User: What chemical problem does this site on an ASCH domain-containing protein from Bacteroidota pose for a nanobody?

Target: MKALSIKQPWASLIAYGIKDIENRTWKTKFRGRIYIHASGKPSFNNLTLGLSNDQIDYVFLKTEFPLLTKDIFYSKSAIIGEVDIVDCMINHPSIWAEKTETSAGYPIKHIIYNWVLANAVIYDEPILNVKGKLSLWEYETVL

Starting nanobody: QVQLVESGGGLVQPGRSLRLSCAASGYSISHFAMAWYRQAPGKQRELVASIGLLGTTKYADSVKGRFTISRDNGKNTVYLQMNSLKPEDTAVYYCNVLFLDYWGQGTQVTVSS

A model of the two together, with the target as the first chain:
């Protein structure tokens, strides 16, 4: 089955069903189920999650009380869950969708594709010690 | 560098009230969800109350109706008003920036007859 390597906190936010978009500079025609792979290096640090105020508030509102902890974002180098890719578009209305600038009337040089995600599942037991790869990559379960 | 300093703990009789304060420095709390945790002797640290950027609050079932979390972004401070205190509320209380590993030093609350 295909996998996608995603930095924290984004990987966990997707696996918990909080984040419904994955932002990429390349489009995909793929539709179907993928593994969510949490990459080895997070995109956040001890000062910020890298989220906007609206996104932080959305995470707060959507996270059940026992999960309001730092621990949900600390998985790395692991397959943590599964999700469906159901669409790929630009300027999706989700608060998670990075926008493609169209207001200047000039040619667009920096297209950001919003991969639309659904039916996320987080594993009770992640598959640990998995090295990530670029783009959509095949993960084969080994004995 | 972010620093969180709790105050307002003490020894009180059951049924009394305390107000805890958490003063932040080095960064503005206006960009964070904030929380109070507590740890009783021999128990794991537990989440007590949390407050979002826009003031939405969440509480543990054991403190609902008795405790109120609030924030004053202008004073860069978070509060926990604790009413109708019970012996079971005896713990060290910690202020925390939710989702990040920033903790205060804690303040002791002891409720005993």

Model: The binder must cover a greasy patch, including target Leu49, Phe60, Leu68 and Phe73, while accommodating polar neighbours such as Asn53, Asp57 and Lys70. At the start, CDR2 lies against the helix bearing target Phe60, and CDR3 reaches the leucines and Phe73. All structures here are computer models, and all effects on binding are predicted from them, not measured. Numbering runs sequentially along each chain, without an antibody scheme.

User: What happens if the binder has isoleucine in place of Tyr27, tyrosine in place of both Phe32 and Leu98, and glutamate in place of Asp101?

Model: Predicted binding is greatly reduced, so the starting design remains the baseline. Binder Leu98 originally rests on target Phe60 and Leu68, and binder Asp101 on target Lys70. Larger side chains may fit poorly there, but the mutant cannot be placed reliably, leaving the cause unknown.

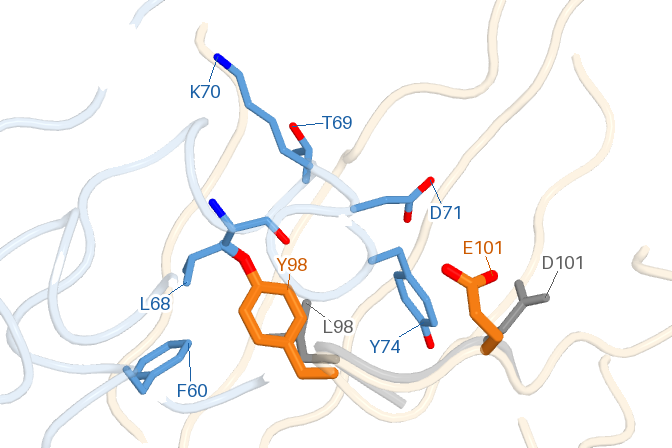
Glutamate in place of Asp101 and tyrosine in place of Leu98 near target Phe60, Leu68 and Lys70, with old side chains gray, new ones orange and target residues blue. The close-ups each come from a single predicted structure, whose polar contacts are dashed; only those that persist from model to model count as bonds in the text.

User: What about lysine in place of Leu54, and tryptophan in place of both Phe99 and Tyr102?

Model: The modelled interface improves, and this mutant becomes the baseline. Binder Trp99 keeps phenylalanine's contacts with target Leu49, Val59, Leu68 and Phe73, adds Phe60, and hydrogen-bonds to the Leu68 backbone. Its larger ring and NH donor plausibly explain the gain, though the substitution is not isolated. Binder position 54 still lies against target Asp57, and position 102 still only grazes target Asn46.

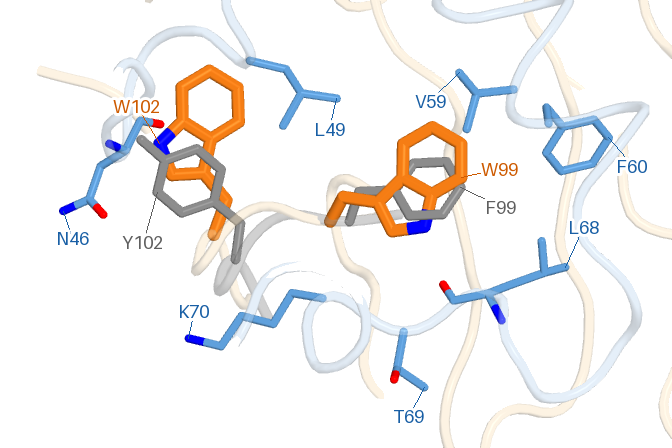
Tryptophan in place of Phe99 and Tyr102, with target Asn46, Leu49, Phe60 and Leu68.

User: And valine in place of Leu53, phenylalanine in place of Trp99 and tyrosine in place of Trp102?

Model: This set is predicted to be harmful, and the baseline stays. Binder Phe99 picks up target Ile72 but loses Phe60 and the bond to Leu68. Binder Val53 keeps leucine's partners, and Tyr102 settles against target Asn46. A new salt bridge between binder Lys54 and target Asp54 apparently fails to compensate for the losses.

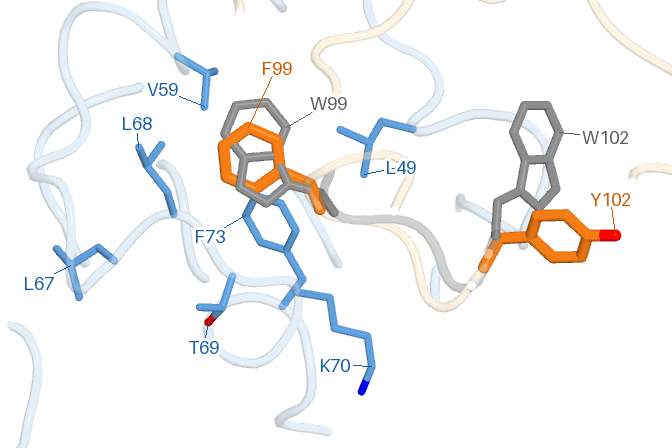
Phenylalanine in place of Trp99 and tyrosine in place of Trp102, with target Leu49, Val59, Leu68 and Phe73.

User: How does alanine in place of Gly52 fare with isoleucine in place of Leu53?

Model: Predicted binding is improved, and both substitutions join the baseline. Binder Ala52 puts a methyl group against target Phe60, which glycine hardly reaches. Binder Ile53 retains target Asn53 and Ile56 and adds Asp57. That aspartate now accepts hydrogen bonds from the backbone of binder Ile53 and Lys54, while the lysine pairs with target Asp54. Together, the changes seem to seat CDR2 better on the helix.

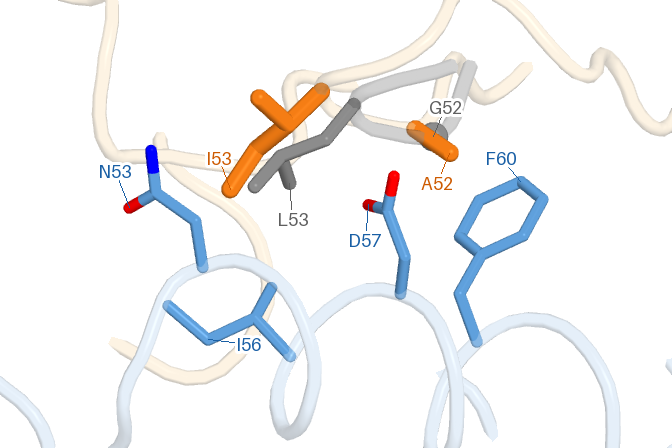
Isoleucine in place of Leu53 and alanine in place of Gly52, with target Asn53, Ile56, Asp57 and Phe60.

User: What about serine in place of Ile51, glutamine in place of Lys58, tyrosine in place of Trp99 and arginine in place of Leu100?

Model: These are predicted to be very harmful and are not kept. In the baseline, binder Lys58 bonds to the backbone of target Phe60, Leu61 and Thr63, binder Trp99 covers the greasy patch, and binder Leu100 meets target Thr48 and Leu49. Disturbing them together may remove too much support, but no dependable arrangement emerges to show which change matters.

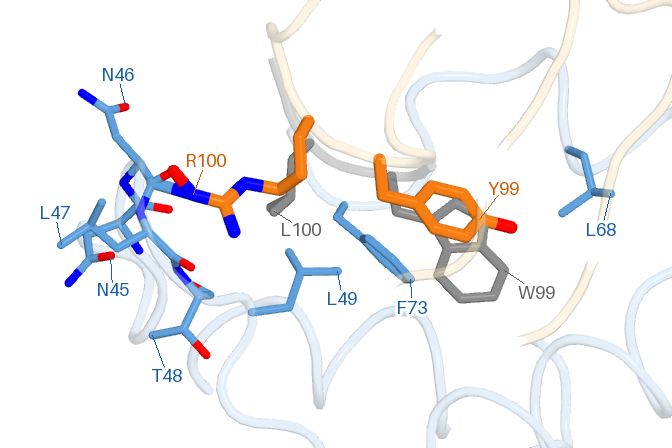
Tyrosine in place of Trp99 and arginine in place of Leu100, with target Thr48, Leu49, Leu68 and Phe73.

User: Suppose there is phenylalanine in place of Tyr27, proline in place of Ala33, isoleucine in place of Ala52 and valine in place of Ile53?

Model: The modelled interface deteriorates sharply, so the baseline holds. CDR1 gains contacts with target Asn46, Thr48 and Leu49, and binder Ile52 spreads onto target Ile56 and Asp57. However, binder Val53 retains only target Asn53, and hydrogen bonds vanish from binder His31 to target Asn53 and from binder Lys54 to target Asp57. The added packing may come at the expense of polar fit.

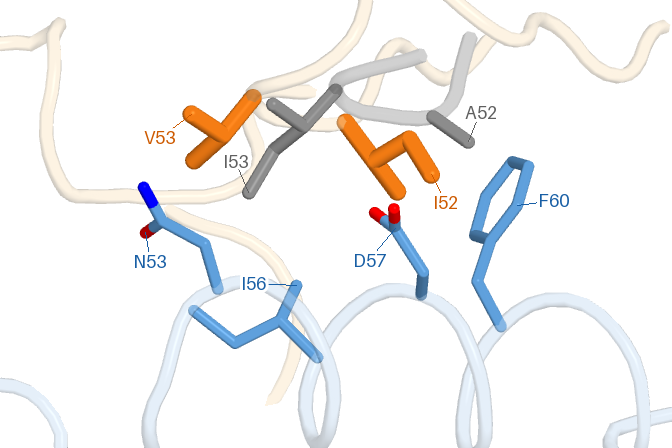
Valine in place of Ile53 and isoleucine in place of Ala52, with target Asn53, Ile56, Asp57 and Phe60.

User: What follows from methionine in place of Thr56, tyrosine in place of Leu98 and glutamate in place of Asp101?

Model: Predicted binding is much reduced, and none is carried forward. Binder Asp101 lies against target Lys70, whereas the longer glutamate approaches target Asp71, suggesting charge repulsion. Binder Tyr98 adds target Leu68, but its neighbours Trp99 and Leu100 lose target Phe60 and Thr48, respectively. Binder Met56 finds no new partners.

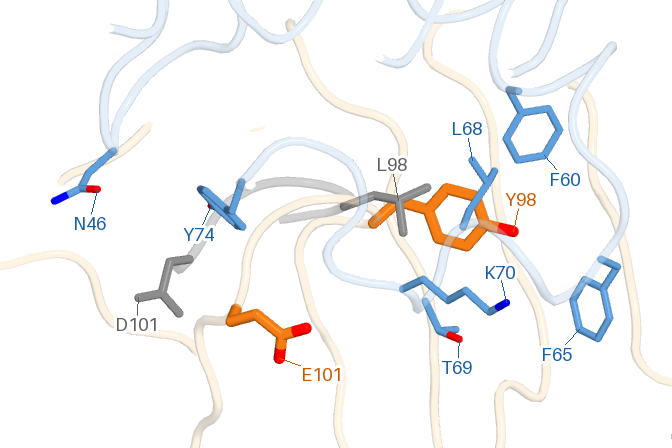
Glutamate in place of Asp101 and tyrosine in place of Leu98, with target Phe60, Leu68 and Lys70.

User: And tyrosine in place of Thr57, valine in place of Tyr59 and histidine in place of Trp99?

Model: The combination is predicted to be strongly harmful, leaving the baseline as it is. Binder His99 holds only target Leu49 and Leu68, giving up Val59, Phe60, Thr69, Phe73 and the backbone bond. This smaller, more polar ring probably covers the patch poorly. Binder positions 57 and 59 remain peripheral, although they could affect the nanobody's own structure.

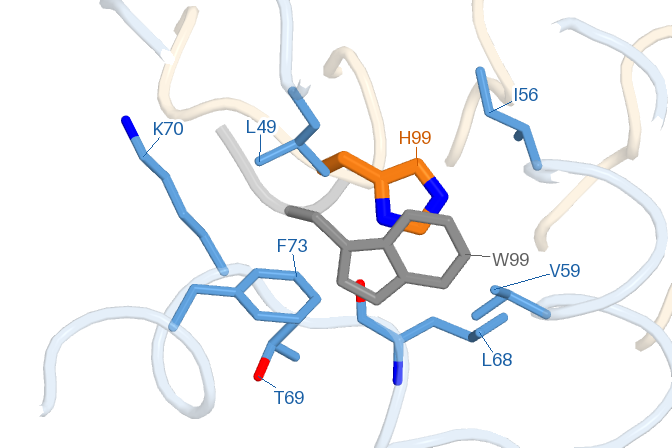
Histidine in place of Trp99, with target Leu49, Val59, Leu68 and Phe73.

User: What about glycine in place of Ala52, valine in place of Ile53 and phenylalanine in place of Trp99?

Model: The modelled interface deteriorates greatly, and the mutant is set aside. Each side chain shrinks: glycine nearly loses target Phe60, valine loses both packing and the backbone bond with target Asp57, and phenylalanine gives up target Phe60, Thr69 and the bond to Leu68. Both loops appear to fit less closely.

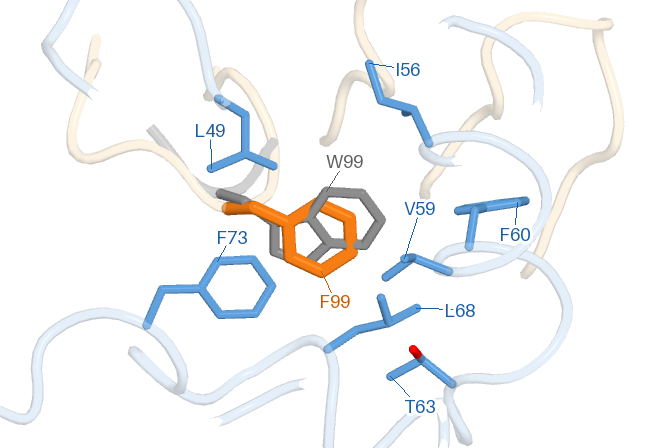
Phenylalanine in place of Trp99, with target Leu49, Phe60, Leu68 and Phe73.

User: How about alanine in place of Ser50, methionine in place of Ile53, valine in place of Tyr59 and isoleucine in place of Leu98?

Model: Predicted binding is reduced, so the baseline stands. Binder Ala50 and Ile98 still meet target Phe60, and the isoleucine adds target Leu68. Binder Met53 keeps target Asn53 and Ile56, but neither its backbone nor that of binder Lys54 bonds to target Asp57 any longer. That loss may outweigh the extra packing.

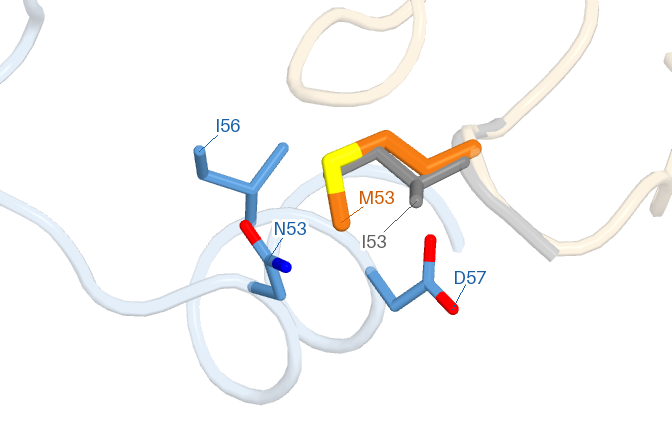
Methionine in place of Ile53, with target Asn53, Ile56 and Asp57.

User: What does aspartate in place of Ala52 do alongside proline in place of Tyr59?

Model: The pair is predicted to be severely harmful and is dropped. With no trustworthy model of this complex, explanations are tentative. Aspartate would bring a negative charge beside target Phe60 and Asp57, while proline could distort the binder strand it occupies.

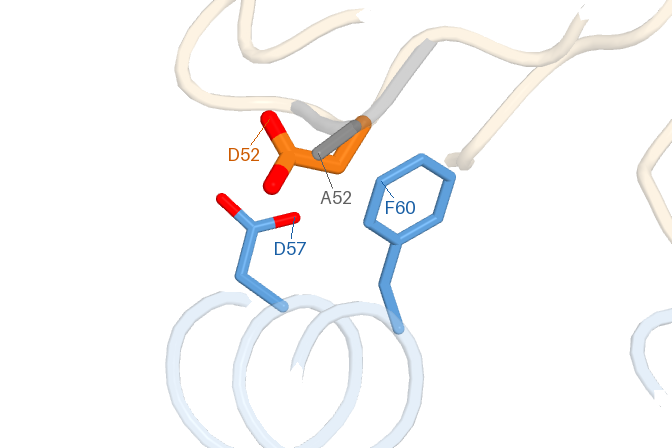
Aspartate in place of Ala52, laid onto the baseline's pose beside target Asp57 and Phe60.

User: And tryptophan in place of Tyr27 with phenylalanine in place of Tyr59?

Model: Predicted binding is essentially unchanged, and the baseline is retained. Binder position 27 loses a glancing contact with target Leu47, and position 59 still just brushes target Phe65. These aromatic exchanges are probably tolerated because they lie at the rim.

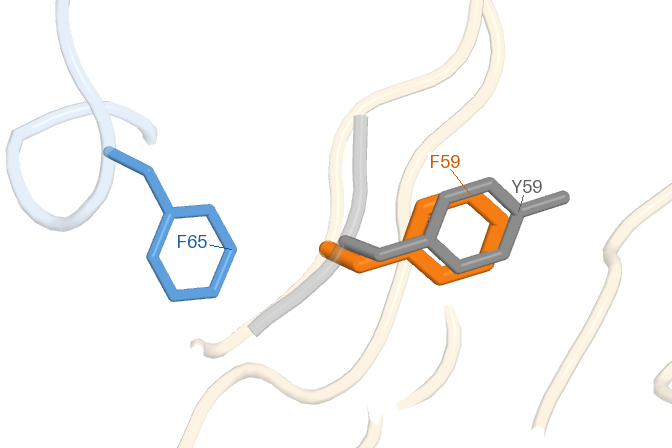
Phenylalanine in place of Tyr59, with target Phe65.

User: What about valine in place of Ser50 and asparagine in place of Ala52?

Model: The modelled interface deteriorates, and neither is kept. Both residues still touch target Phe60, and the asparagine hydrogen-bonds to target Asp57. Yet binder Ile53 and Lys54 lose their backbone bonds to that same aspartate, so the new bond may displace a better arrangement.

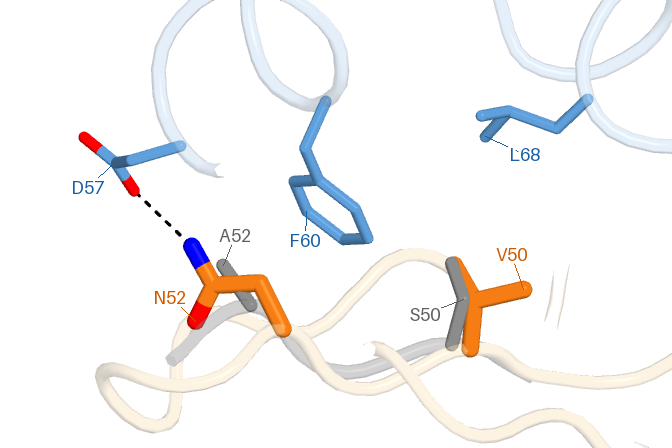
Asparagine in place of Ala52 and valine in place of Ser50, with target Asp57, Phe60 and Leu68.

User: Suppose the binder has leucine in place of Phe32, methionine in place of Ala52, threonine in place of Leu100 and tyrosine in place of Trp102?

Model: This mutant is predicted to be helpful and becomes the baseline. Binder Met52 extends beyond target Phe60 to Asp57 and Leu61, as a flexible, nonpolar chain can. Binder Thr100 trades target Thr48 and Leu49 for target Leu47, which binder position 32 still touches. Where tryptophan only grazes target Asn46, binder Tyr102 rests on target Asn45 and Leu47 and bonds to the Asn45 backbone. The gain may come from either the helix or the loop contacts, or both.

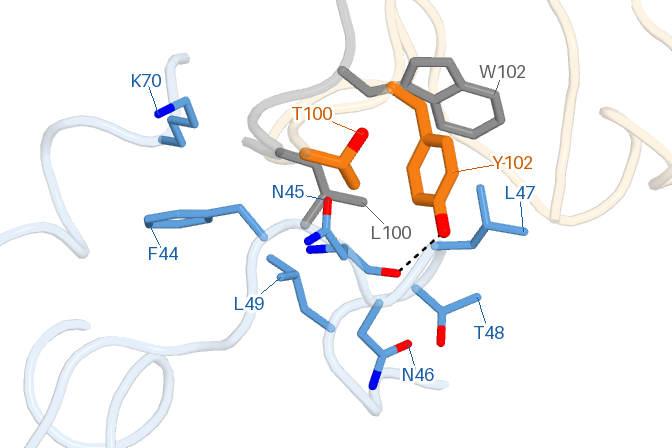
Threonine in place of Leu100 and tyrosine in place of Trp102, with target Asn45, Asn46, Leu47 and Leu49.

User: What about glycine in place of Met52, arginine in place of Lys54, phenylalanine in place of Trp99 and glutamine in place of Thr100?

Model: Predicted binding is sharply reduced, and the baseline stays. Arginine forms salt bridges with target Asp54 and Asp57, and glutamine bonds to the backbone of target Asn46 and Leu47. But glycine surrenders methionine's packing, binder Ile53 loses target Asp57, and phenylalanine loses target Ile56, Phe60, Thr69 and Lys70. The new polar links, which compete with water, seem unable to repay those losses.

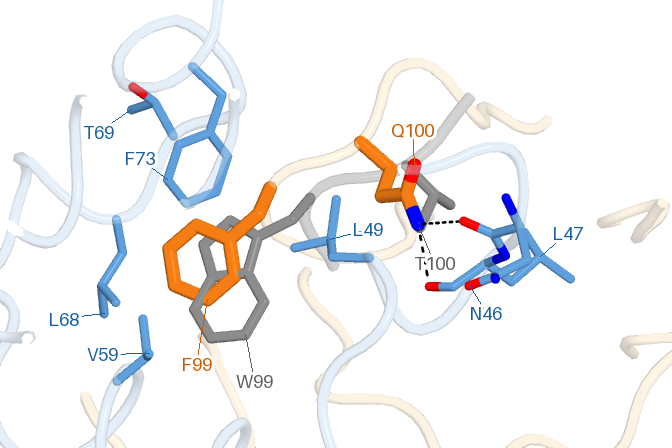
Phenylalanine in place of Trp99 and glutamine in place of Thr100, with target Asn46, Leu47, Leu49 and Leu68.

User: And valine in place of Trp99 with isoleucine in place of Thr100?

Model: Together they are predicted to be very harmful and are not adopted. Binder Val99 reaches only target Leu49, Lys70 and Phe73. The nanobody shifts, and its Ile100 leaves target Leu47 to form backbone bonds with target Leu68 and Lys70. This suggests that the large ring helps fix the binder's position.

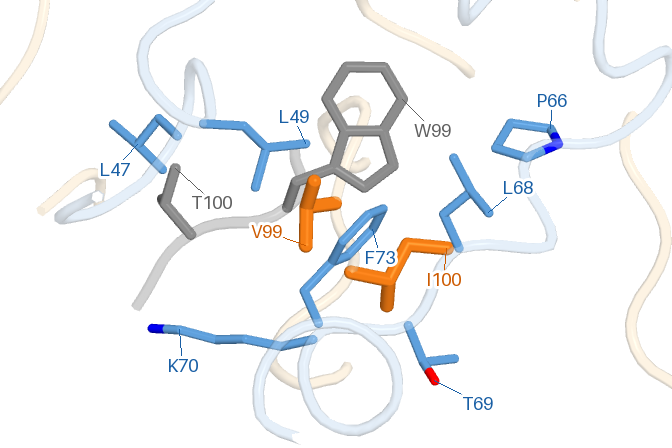
Valine in place of Trp99 and isoleucine in place of Thr100, with target Leu47, Leu49, Leu68, Lys70 and Phe73.

User: Which design comes out best, and what does this target want from a binder?

Model: The best has leucine in place of Phe32, methionine in place of Gly52, isoleucine in place of Leu53, lysine in place of Leu54, tryptophan in place of Phe99 and threonine in place of Leu100. Its predicted binding is greatly improved over the start, and its interface is modelled with confidence.

Its sequence: QVQLVESGGGLVQPGRSLRLSCAASGYSISHLAMAWYRQAPGKQRELVASIMIKGTTKYADSVKGRFTISRDNGKNTVYLQMNSLKPEDTAVYYCNVLWTDYWGQGTQVTVSS

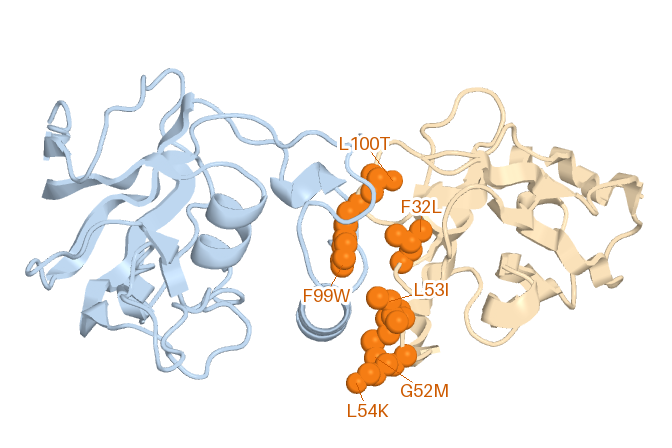
The whole final complex, with the target pale blue, the binder pale orange and side chains that differ from the start as orange spheres.

Because the substitutions come in groups, individual preferences are inferences. The predictions favor tryptophan at binder position 99, spanning target Leu49, Val59, Phe60, Leu68 and Phe73; every mutant that replaces it fares worse. In CDR2, they favor alanine or methionine at position 52 against target Phe60, with isoleucine at 53 and the backbone of 53 and 54 bonded to target Asp57. Around this core, the best design has hydrogen bonds from binder His31 to target Asn53 and from binder Lys58 and Tyr102 to the target backbone, while binder Leu98 covers target Phe60 and Leu68 and binder Asp101 pairs with target Lys70.

The predictions disfavor combinations that shrink binder Trp99, put glycine, aspartate or asparagine at 52, or pair tyrosine at 98 with glutamate at 101. They also count against extra contacts gained at the cost of the tryptophan's coverage or the backbone bonds to target Asp57.